# Design review of a minibinder against ribosomal protein uL29

The target was bacterial large ribosomal subunit protein uL29.

Target sequence: MADNGINETPTSELLIQLEENEEALQNLIFQKSMQQLEDLSQIKKVKKKISRIKTIIHEKELNIEMESDN

Starting binder sequence: SRRRRRRIRRNLRKARKIGRRFMRQAKSVDQLRRVRRTAYDRLPDLEEEVAEADDDDDDDILREIRAVRREFDELFEEILRRLRQ

Structure prediction before any mutation:
Amino acid sequence: MADNGINETPTSELLIQLEENEEALQNLIFQKSMQQLEDLSQIKKVKKKISRIKTIIHEKELNIEMESDN
Amino acid sequence: SRRRRRRIRRNLRKARKIGRRFMRQAKSVDQLRRVRRTAYDRLPDLEEEVAEADDDDDDDILREIRAVRREFDELFEEILRRLRQ
Repeated sequence: MADNGINETPTSELLIQLEENEEALQNLIFQKSMQQLEDLSQIKKVKKKISRIKTIIHEKELNIEMESDN
Repeated sequence: SRRRRRRIRRNLRKARKIGRRFMRQAKSVDQLRRVRRTAYDRLPDLEEEVAEADDDDDDDILREIRAVRREFDELFEEILRRLRQ
């Protein structure tokens, strides 16, 4: 499969990063609810990071399945 | 499954920790109400994940979720009293 930046980070580490970013997103949402979030773009940035991590995990799962079919 | 239950409990602990932290940071009744509502909205998502699990241990998790909800209500009352002083 094409090399699209899926690399040396193992899936278990990506899952940890996903959890940390989801927690960070929750903190930002709470800060917004308290009117303490000055930079609302941080919510968008964390959401994009979460989406990228999920995509990488999904692509790694597909690559594993393709290798098993060999 | 055991992995799903472990994830649900971990997420419940995070929701509790974060919700309590922000309730303590509230400086007005309006902020306190917004924080509690935000925390409260996250609990139904966890209850839905429990309902997808077909396991007898689900009663314990539901009990834990209700306990966190009660804890939020108690903390809300405590902080409300402090803000009104």

All structures and binding outcomes here are computational predictions, and none comes from an assay.

## The two binder helices facing the target

The first variant combined R3W/K14Y/R34N, two swaps in helix 1 and one in helix 2. The starting design had no reliable placement on the target, so the old residues had no contacts to describe. The swaps likely made it a tighter binder, and this variant became the current lead.

The binder now settled into a defined position, with W3 against target L15 and N34 against target S33. Y14 lay across target E23 and Q26 and hydrogen-bonded to target N27. Replacing flexible, charged side chains with aromatic rings plausibly gave helix 1 firmer surfaces to rest on, although no single swap could be credited.

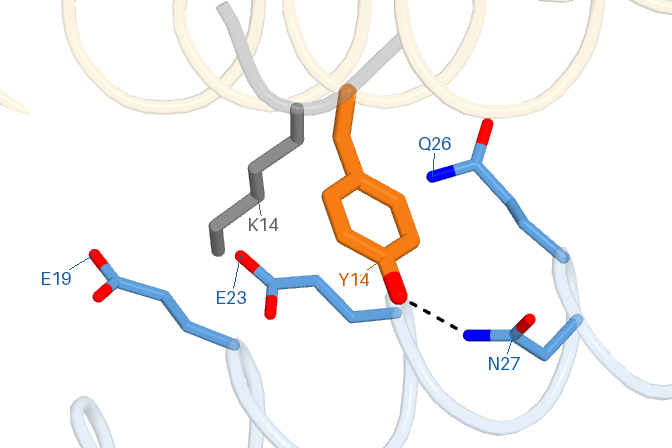
K14Y is shown with target E19, E23, Q26 and N27, with the old side chain in gray, the new one in orange and target residues in blue. These views use one predicted model apiece and draw its polar contacts as dashes; the text follows the consensus of the predictions, so the two can differ.

R7K/A26G changed helix 1 and the loop after it. Binder R7 had rested on target L18 and E22, forming a salt bridge with E22 despite the nearby positive charge of target K54. Binder A26 had only grazed target M34. Predicted binding trailed far behind that of the current lead, and the variant could not be placed with confidence. Lysine keeps the charge but lacks arginine's flat, hydrogen-bonding guanidinium group, while glycine makes a backbone more flexible. Either change could have been responsible.

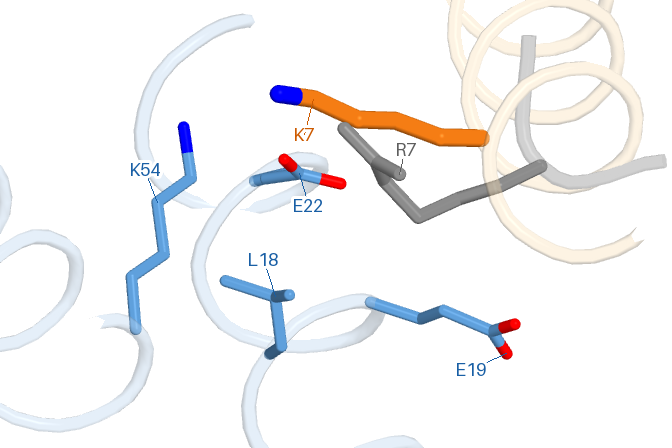
R7K is laid onto the earlier design's pose beside target L18, E19, E22 and K54.

I18Q/G19I altered neighboring helix 1 positions facing target F30. I18 had leaned on that ring, and G19 had just reached it. Under these swaps, the modelled affinity moved downward, and no dependable binding position remained. A polar amide may have suited the ring poorly, or isoleucine may have needed more room than glycine had left.

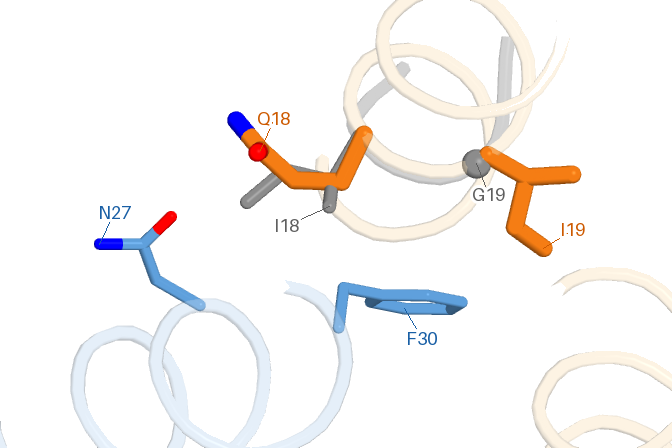
I18Q/G19I is shown with target N27 and F30.

G19V changed only the glycine at the edge of target F30. It likely made the binder looser than the current lead, and the placement again became uncertain. This showed that a branched side chain at position 19 could lower the prediction even with I18 intact. The likeliest reading was that glycine left space for the helix to approach F30.

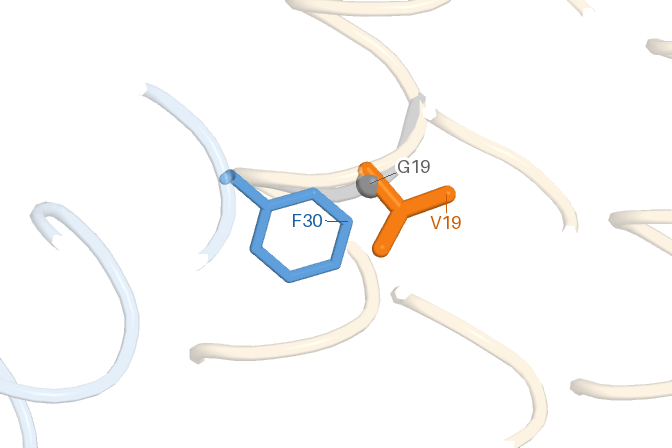
G19V is overlaid on the earlier design's pose next to target F30.

Y14A/V35H/A39V involved both helices. Y14 had contacted target E23, Q26 and N27, while V35 had sat against target F30 and M34, and A39 against F30. Computed binding fell far short of the current lead's, with no trustworthy arrangement of the two chains. The variant removed a ring and its hydrogen bond, put a polar group on a hydrophobic patch and added bulk beside target F30. Each was a plausible cause, and their effects could not be separated.

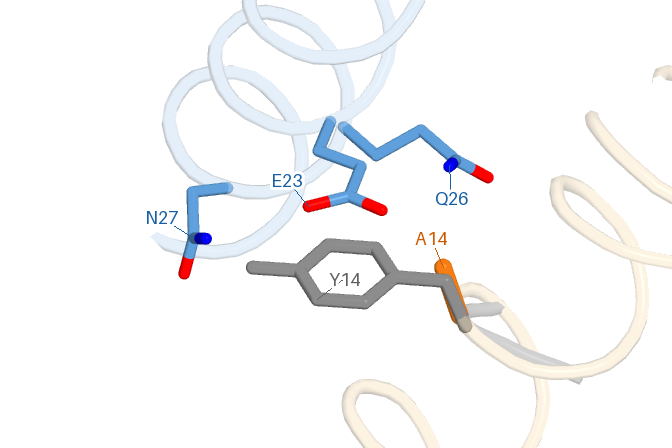
Y14A is laid onto the earlier design's pose with target E23, Q26 and N27.

## The target's glutamates and the binder's second helix

R10H replaced a helix 1 arginine that had lain against target E19 and formed salt bridges with target E19 and E23. The predicted affinity moved upward, and the swap was carried forward. H10 touched both glutamates and hydrogen-bonded to each. A compact ring may have fitted here with less loss of freedom than a long arginine, which suggested that this acidic patch did not require a salt bridge.

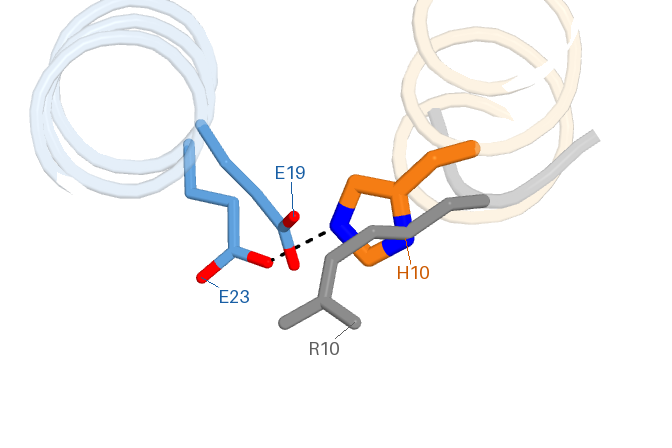
R10H is shown with target E19 and E23.

P44D replaced a proline within helix 2 that had made no lasting contact with the target. The swap likely tightened binding relative to the current lead and was kept. D44 made no lasting contact either, so the interface did not explain the gain. Proline lacks the backbone hydrogen that a helix uses for bonding, and removing it may have steadied helix 2.

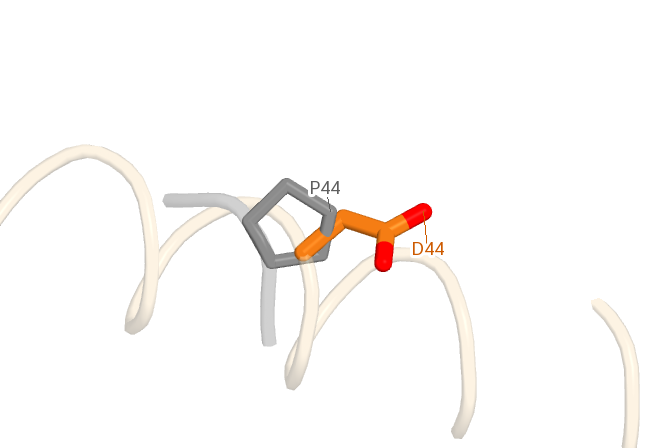
P44D is shown with no target residue close enough to be drawn.

## Around target F30 and M34

F22Y added a hydroxyl to a helix 1 ring that had nestled against target F30, Q31 and M34. Predicted binding resembled that of the current lead, which kept F22. Y22 met the same target residues, so the ring probably did the work while the hydroxyl was simply accommodated.

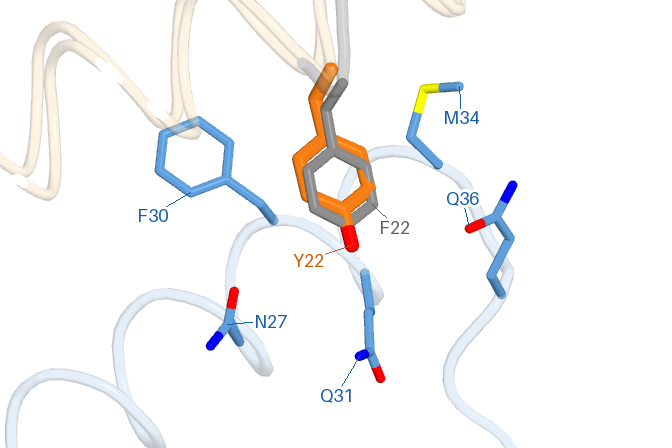
F22Y is shown among target N27, F30, Q31, M34 and Q36.

F22Q exchanged that same ring, with its contacts to target F30, Q31 and M34, for a flexible amide. The modelled affinity dropped sharply, and the binder lost its well-defined position. Together with the tyrosine result, this suggested that the site accepted a polar tip as long as a broad hydrophobic surface remained to cover the target.

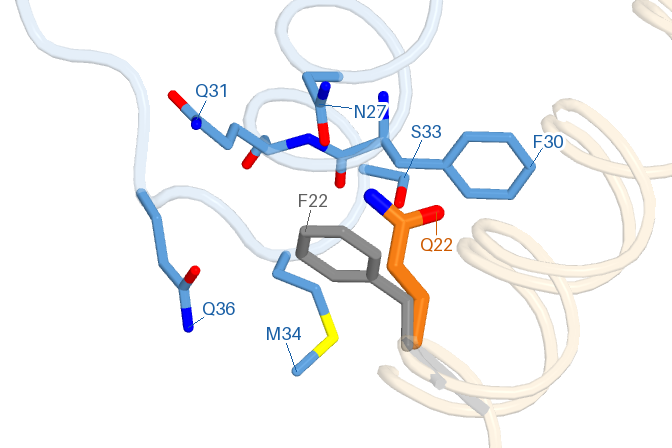
F22Q is overlaid on the earlier design's pose near target F30, Q31, M34 and their neighbors.

L12V/R42L made one swap in each helix. L12 had no persistent partner on the target, whereas R42 had touched and hydrogen-bonded to target Q26. The pair likely produced a tighter binder, which became the current lead.

V12 stayed out of the interface, and L42 lay against both target Q26 and F30. The backbone of binder N11 and A15 gained hydrogen bonds to Q26, while H10 lost its bond to target E19 and Y14 lost its packing against target N27. Leucine may have extended the hydrophobic cover of F30 and freed Q26 to engage helix 1. The contacts pointed toward R42L, but it was never tested without L12V.

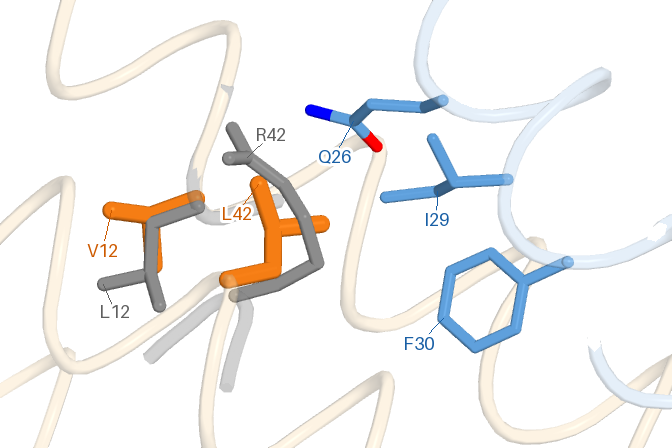
R42L and L12V are shown with target Q26, I29 and F30.

## Helix 1 along the target helix

R21N changed a helix 1 residue that had held no stable contact with the target. Computed binding was about level with that of the current lead, and the swap was not adopted. N21 found no partner either, consistent with a position that contributed little to the interface.

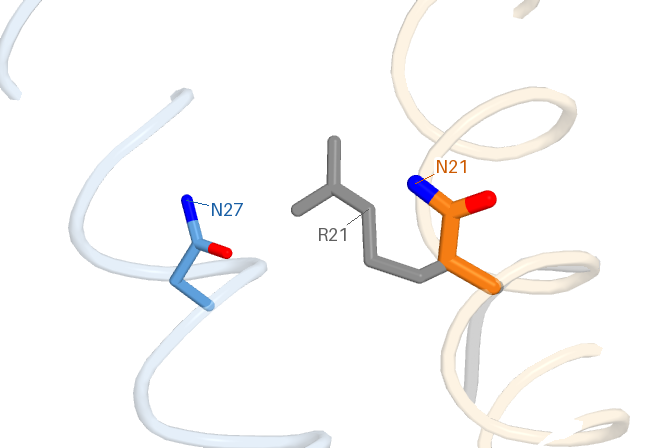
R21N is shown near target N27.

A15R lengthened a residue whose backbone had hydrogen-bonded to target Q26. Under this swap, the expected affinity moved downward. R15 touched and hydrogen-bonded to Q26, and H10 regained its bond to target E19. However, binder N11 lost both its packing against target E22 and its backbone bond to Q26. The larger side chain seemed to make its own contacts at the expense of a close fit between the helices.

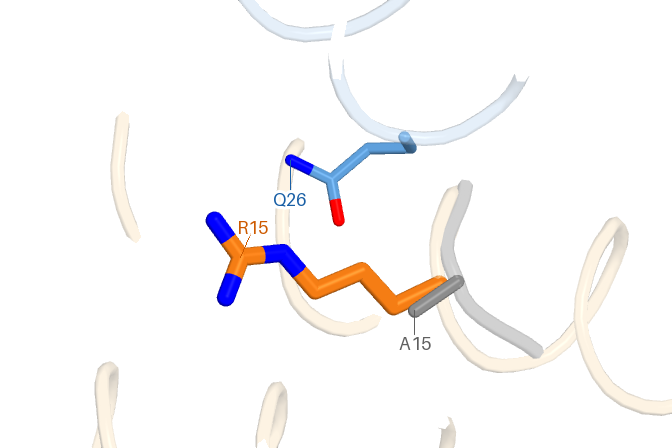
A15R is shown with target Q26.

S1L/N11T changed the binder's first residue, which had brushed target E61, and an asparagine in helix 1. N11 had rested on and hydrogen-bonded to target E22, with its backbone bonded to target Q26. The swaps likely left the binder looser than the current lead.

L1 had no regular contact, and T11 kept both hydrogen bonds but lost the packing against E22. A salt bridge from binder E49 to target K54 and a bond from H10 to target E19 appeared without making up the difference. Branched threonine may have fitted less snugly than asparagine, though S1L could also have contributed.

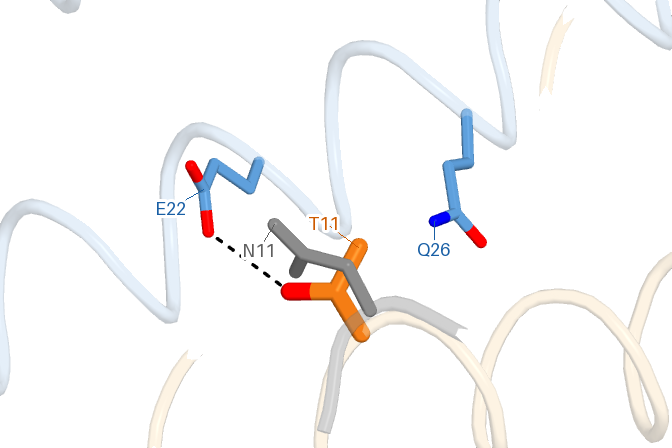
N11T is shown with target E22 and Q26.

R4K/F22L/E49N reached both ends of the interface. R4 had formed a salt bridge with target E61, F22 had covered target F30, Q31 and M34, and E49 had lightly touched target K54. Predicted binding trailed that of the current lead.

Neither K4 nor N49 held a contact, and L22 reached target F30 and M34 but not Q31. Y14 gained packing against target N27 as I18 lost it, and binder N34 came away from target S33. The lost salt bridge and the smaller surface at position 22 were both reasonable explanations.

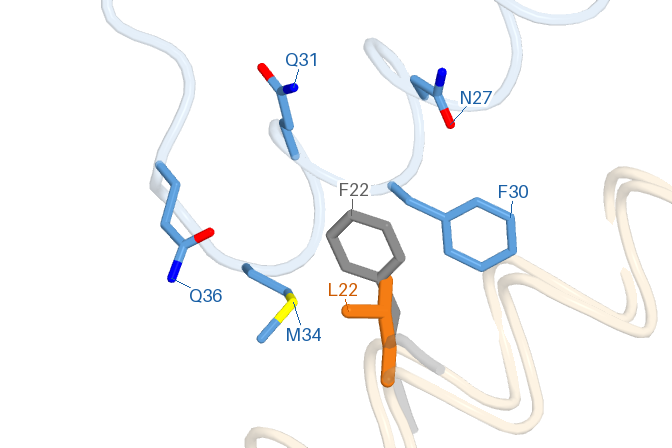
F22L is shown among target N27, F30, Q31, M34 and Q36.

A15E/A39M enlarged two alanines, the first bonded through its backbone to target Q26 and the second seated against target F30. The modelled affinity declined. Both new side chains touched F30, and E15 kept the backbone bond, but Q26 lost its bond to the N11 backbone and its contact with binder L42. As with A15R, added bulk may have disturbed the fit around Q26, although either swap could have done so here.

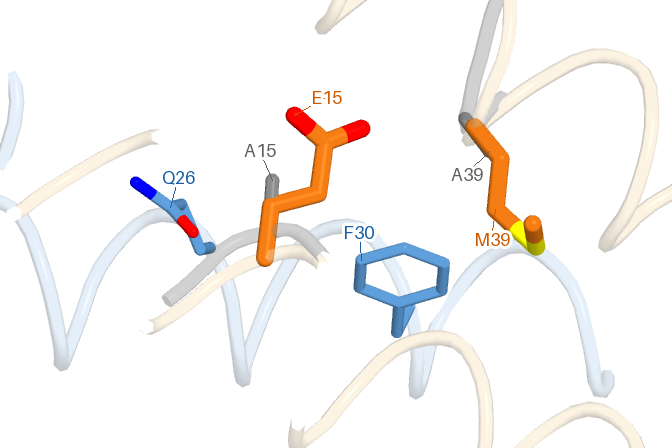
A15E/A39M is shown with target Q26 and F30.

Y14W/A15K/Q25R lay entirely in helix 1. Y14 had covered target E23 and Q26 and hydrogen-bonded to target N27, the A15 backbone had bonded to Q26, and binder Q25 had skimmed target M34 and Q36. These swaps likely made the binder much looser than the current lead.

W14 kept the packing but not the bond to N27, K15 touched and bonded to Q26, and R25 only grazed M34. Farther away, W3 lost its contacts with target I57 and E61, and R7 parted from target L18. Such distant losses suggested that larger residues in mid-helix had shifted its N-terminal end, but no one swap could be blamed.

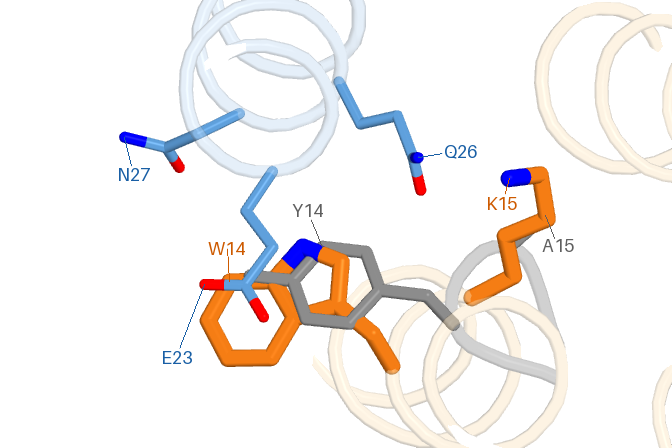
Y14W and A15K are shown with target E23, Q26 and N27.

## The target surface from N27 to M34

Q31H changed a binder glutamine in helix 2 that had lain against target M34 and hydrogen-bonded to its backbone. Computed binding resembled that of the current lead, which kept the glutamine. H31 retained the packing without the bond, implying that this bond added little.

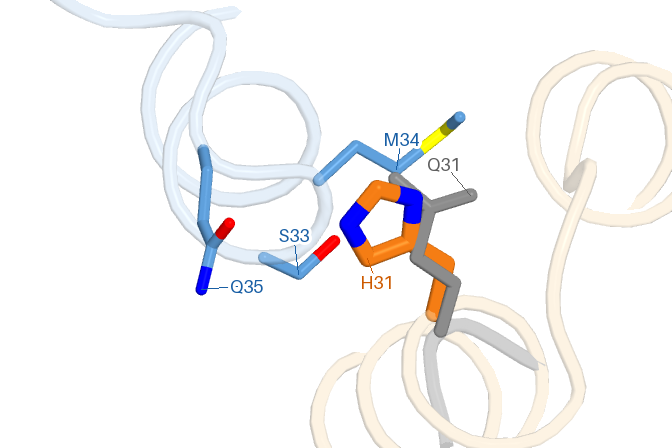
The binder's Q31H swap is shown with target S33, M34 and Q35.

I18V/R21Q/F22Y returned to helix 1. I18 had touched target Q26, N27 and F30, R21 had lacked a stable partner, and F22 had met target F30, Q31 and M34. The predicted affinity hardly moved, and the swaps were not kept. V18 reached only F30, Q21 remained unengaged, and Y22 preserved the ring's contacts. Unless the swaps offset one another, isoleucine's reach to Q26 and N27 was dispensable.

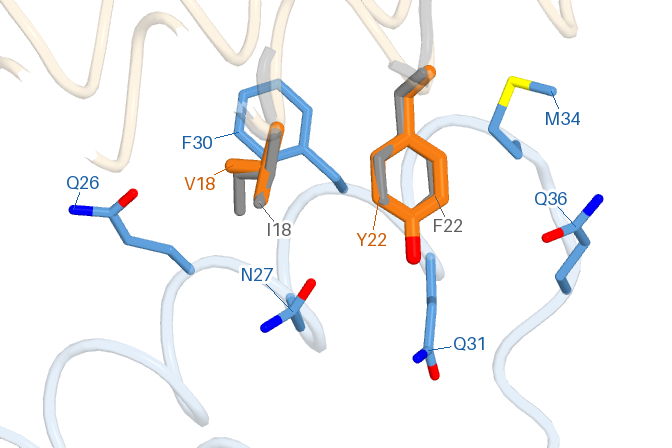
F22Y and I18V are shown with target Q26, N27, F30, Q31, M34 and Q36.

I18A trimmed the same isoleucine, which had spanned target Q26, N27 and F30, to a methyl group. It likely made the binder neither tighter nor looser, and the current lead stood. A18 still touched F30, while target N27 gained packing from Y14 and a hydrogen bond from R21. Position 18 appeared to tolerate smaller nonpolar residues, perhaps helped here by its neighbors.

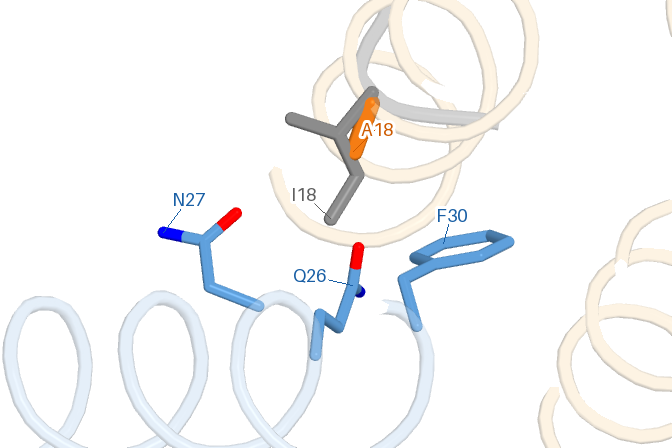
I18A is shown with target Q26, N27 and F30.

## The whole interface

The best design carried R3W/R10H/L12V/K14Y/R34N/R42L/P44D. It had a confidently modelled interface and was predicted to bind far better than the starting design.

Final binder sequence: SRWRRRRIRHNVRYARKIGRRFMRQAKSVDQLRNVRRTAYDLLDDLEEEVAEADDDDDDDILREIRAVRREFDELFEEILRRLRQ

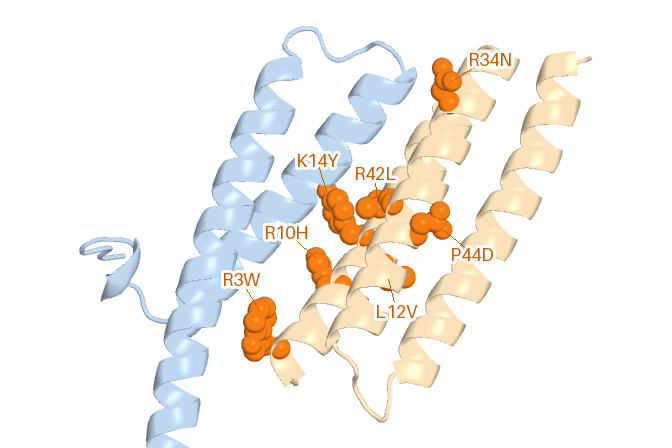
The final complex is shown with the target in pale blue, the binder in pale orange and the side chains that differ from the start as orange spheres.

The predictions favored a hydrophobic cover over target F30 and M34, built from an aromatic ring at binder position 22 and nonpolar residues at 18, 35, 39 and 42. Phenylalanine and tyrosine served about equally at 22, and position 18 could shrink to alanine. Binder T38 met target I29, F30 and S33, while binder Q31 and N34 lined the edge of this patch.

Along the polar middle of the target helix, the favored design used histidine at 10 to bond to target E23, asparagine at 11 for target E22 and tyrosine at 14 for target N27. A small residue at 15 seemed to let target Q26 reach the binder's backbone. At the binder's N-terminal end, tryptophan at 3 covered target L15 and I57, and arginines at 4 and 7 paired with target E61 and E22, respectively. Several of these positions were changed only in combination, so their individual importance remained uncertain.

The clearest things to avoid, by these predictions, were a branched residue at 19, a long side chain at 15, a polar amide in place of the ring at 22 and proline at 44. Extra hydrogen bonds or salt bridges did not reliably improve predicted binding, and preserving the close fit around target Q26 and F30 appeared to matter more.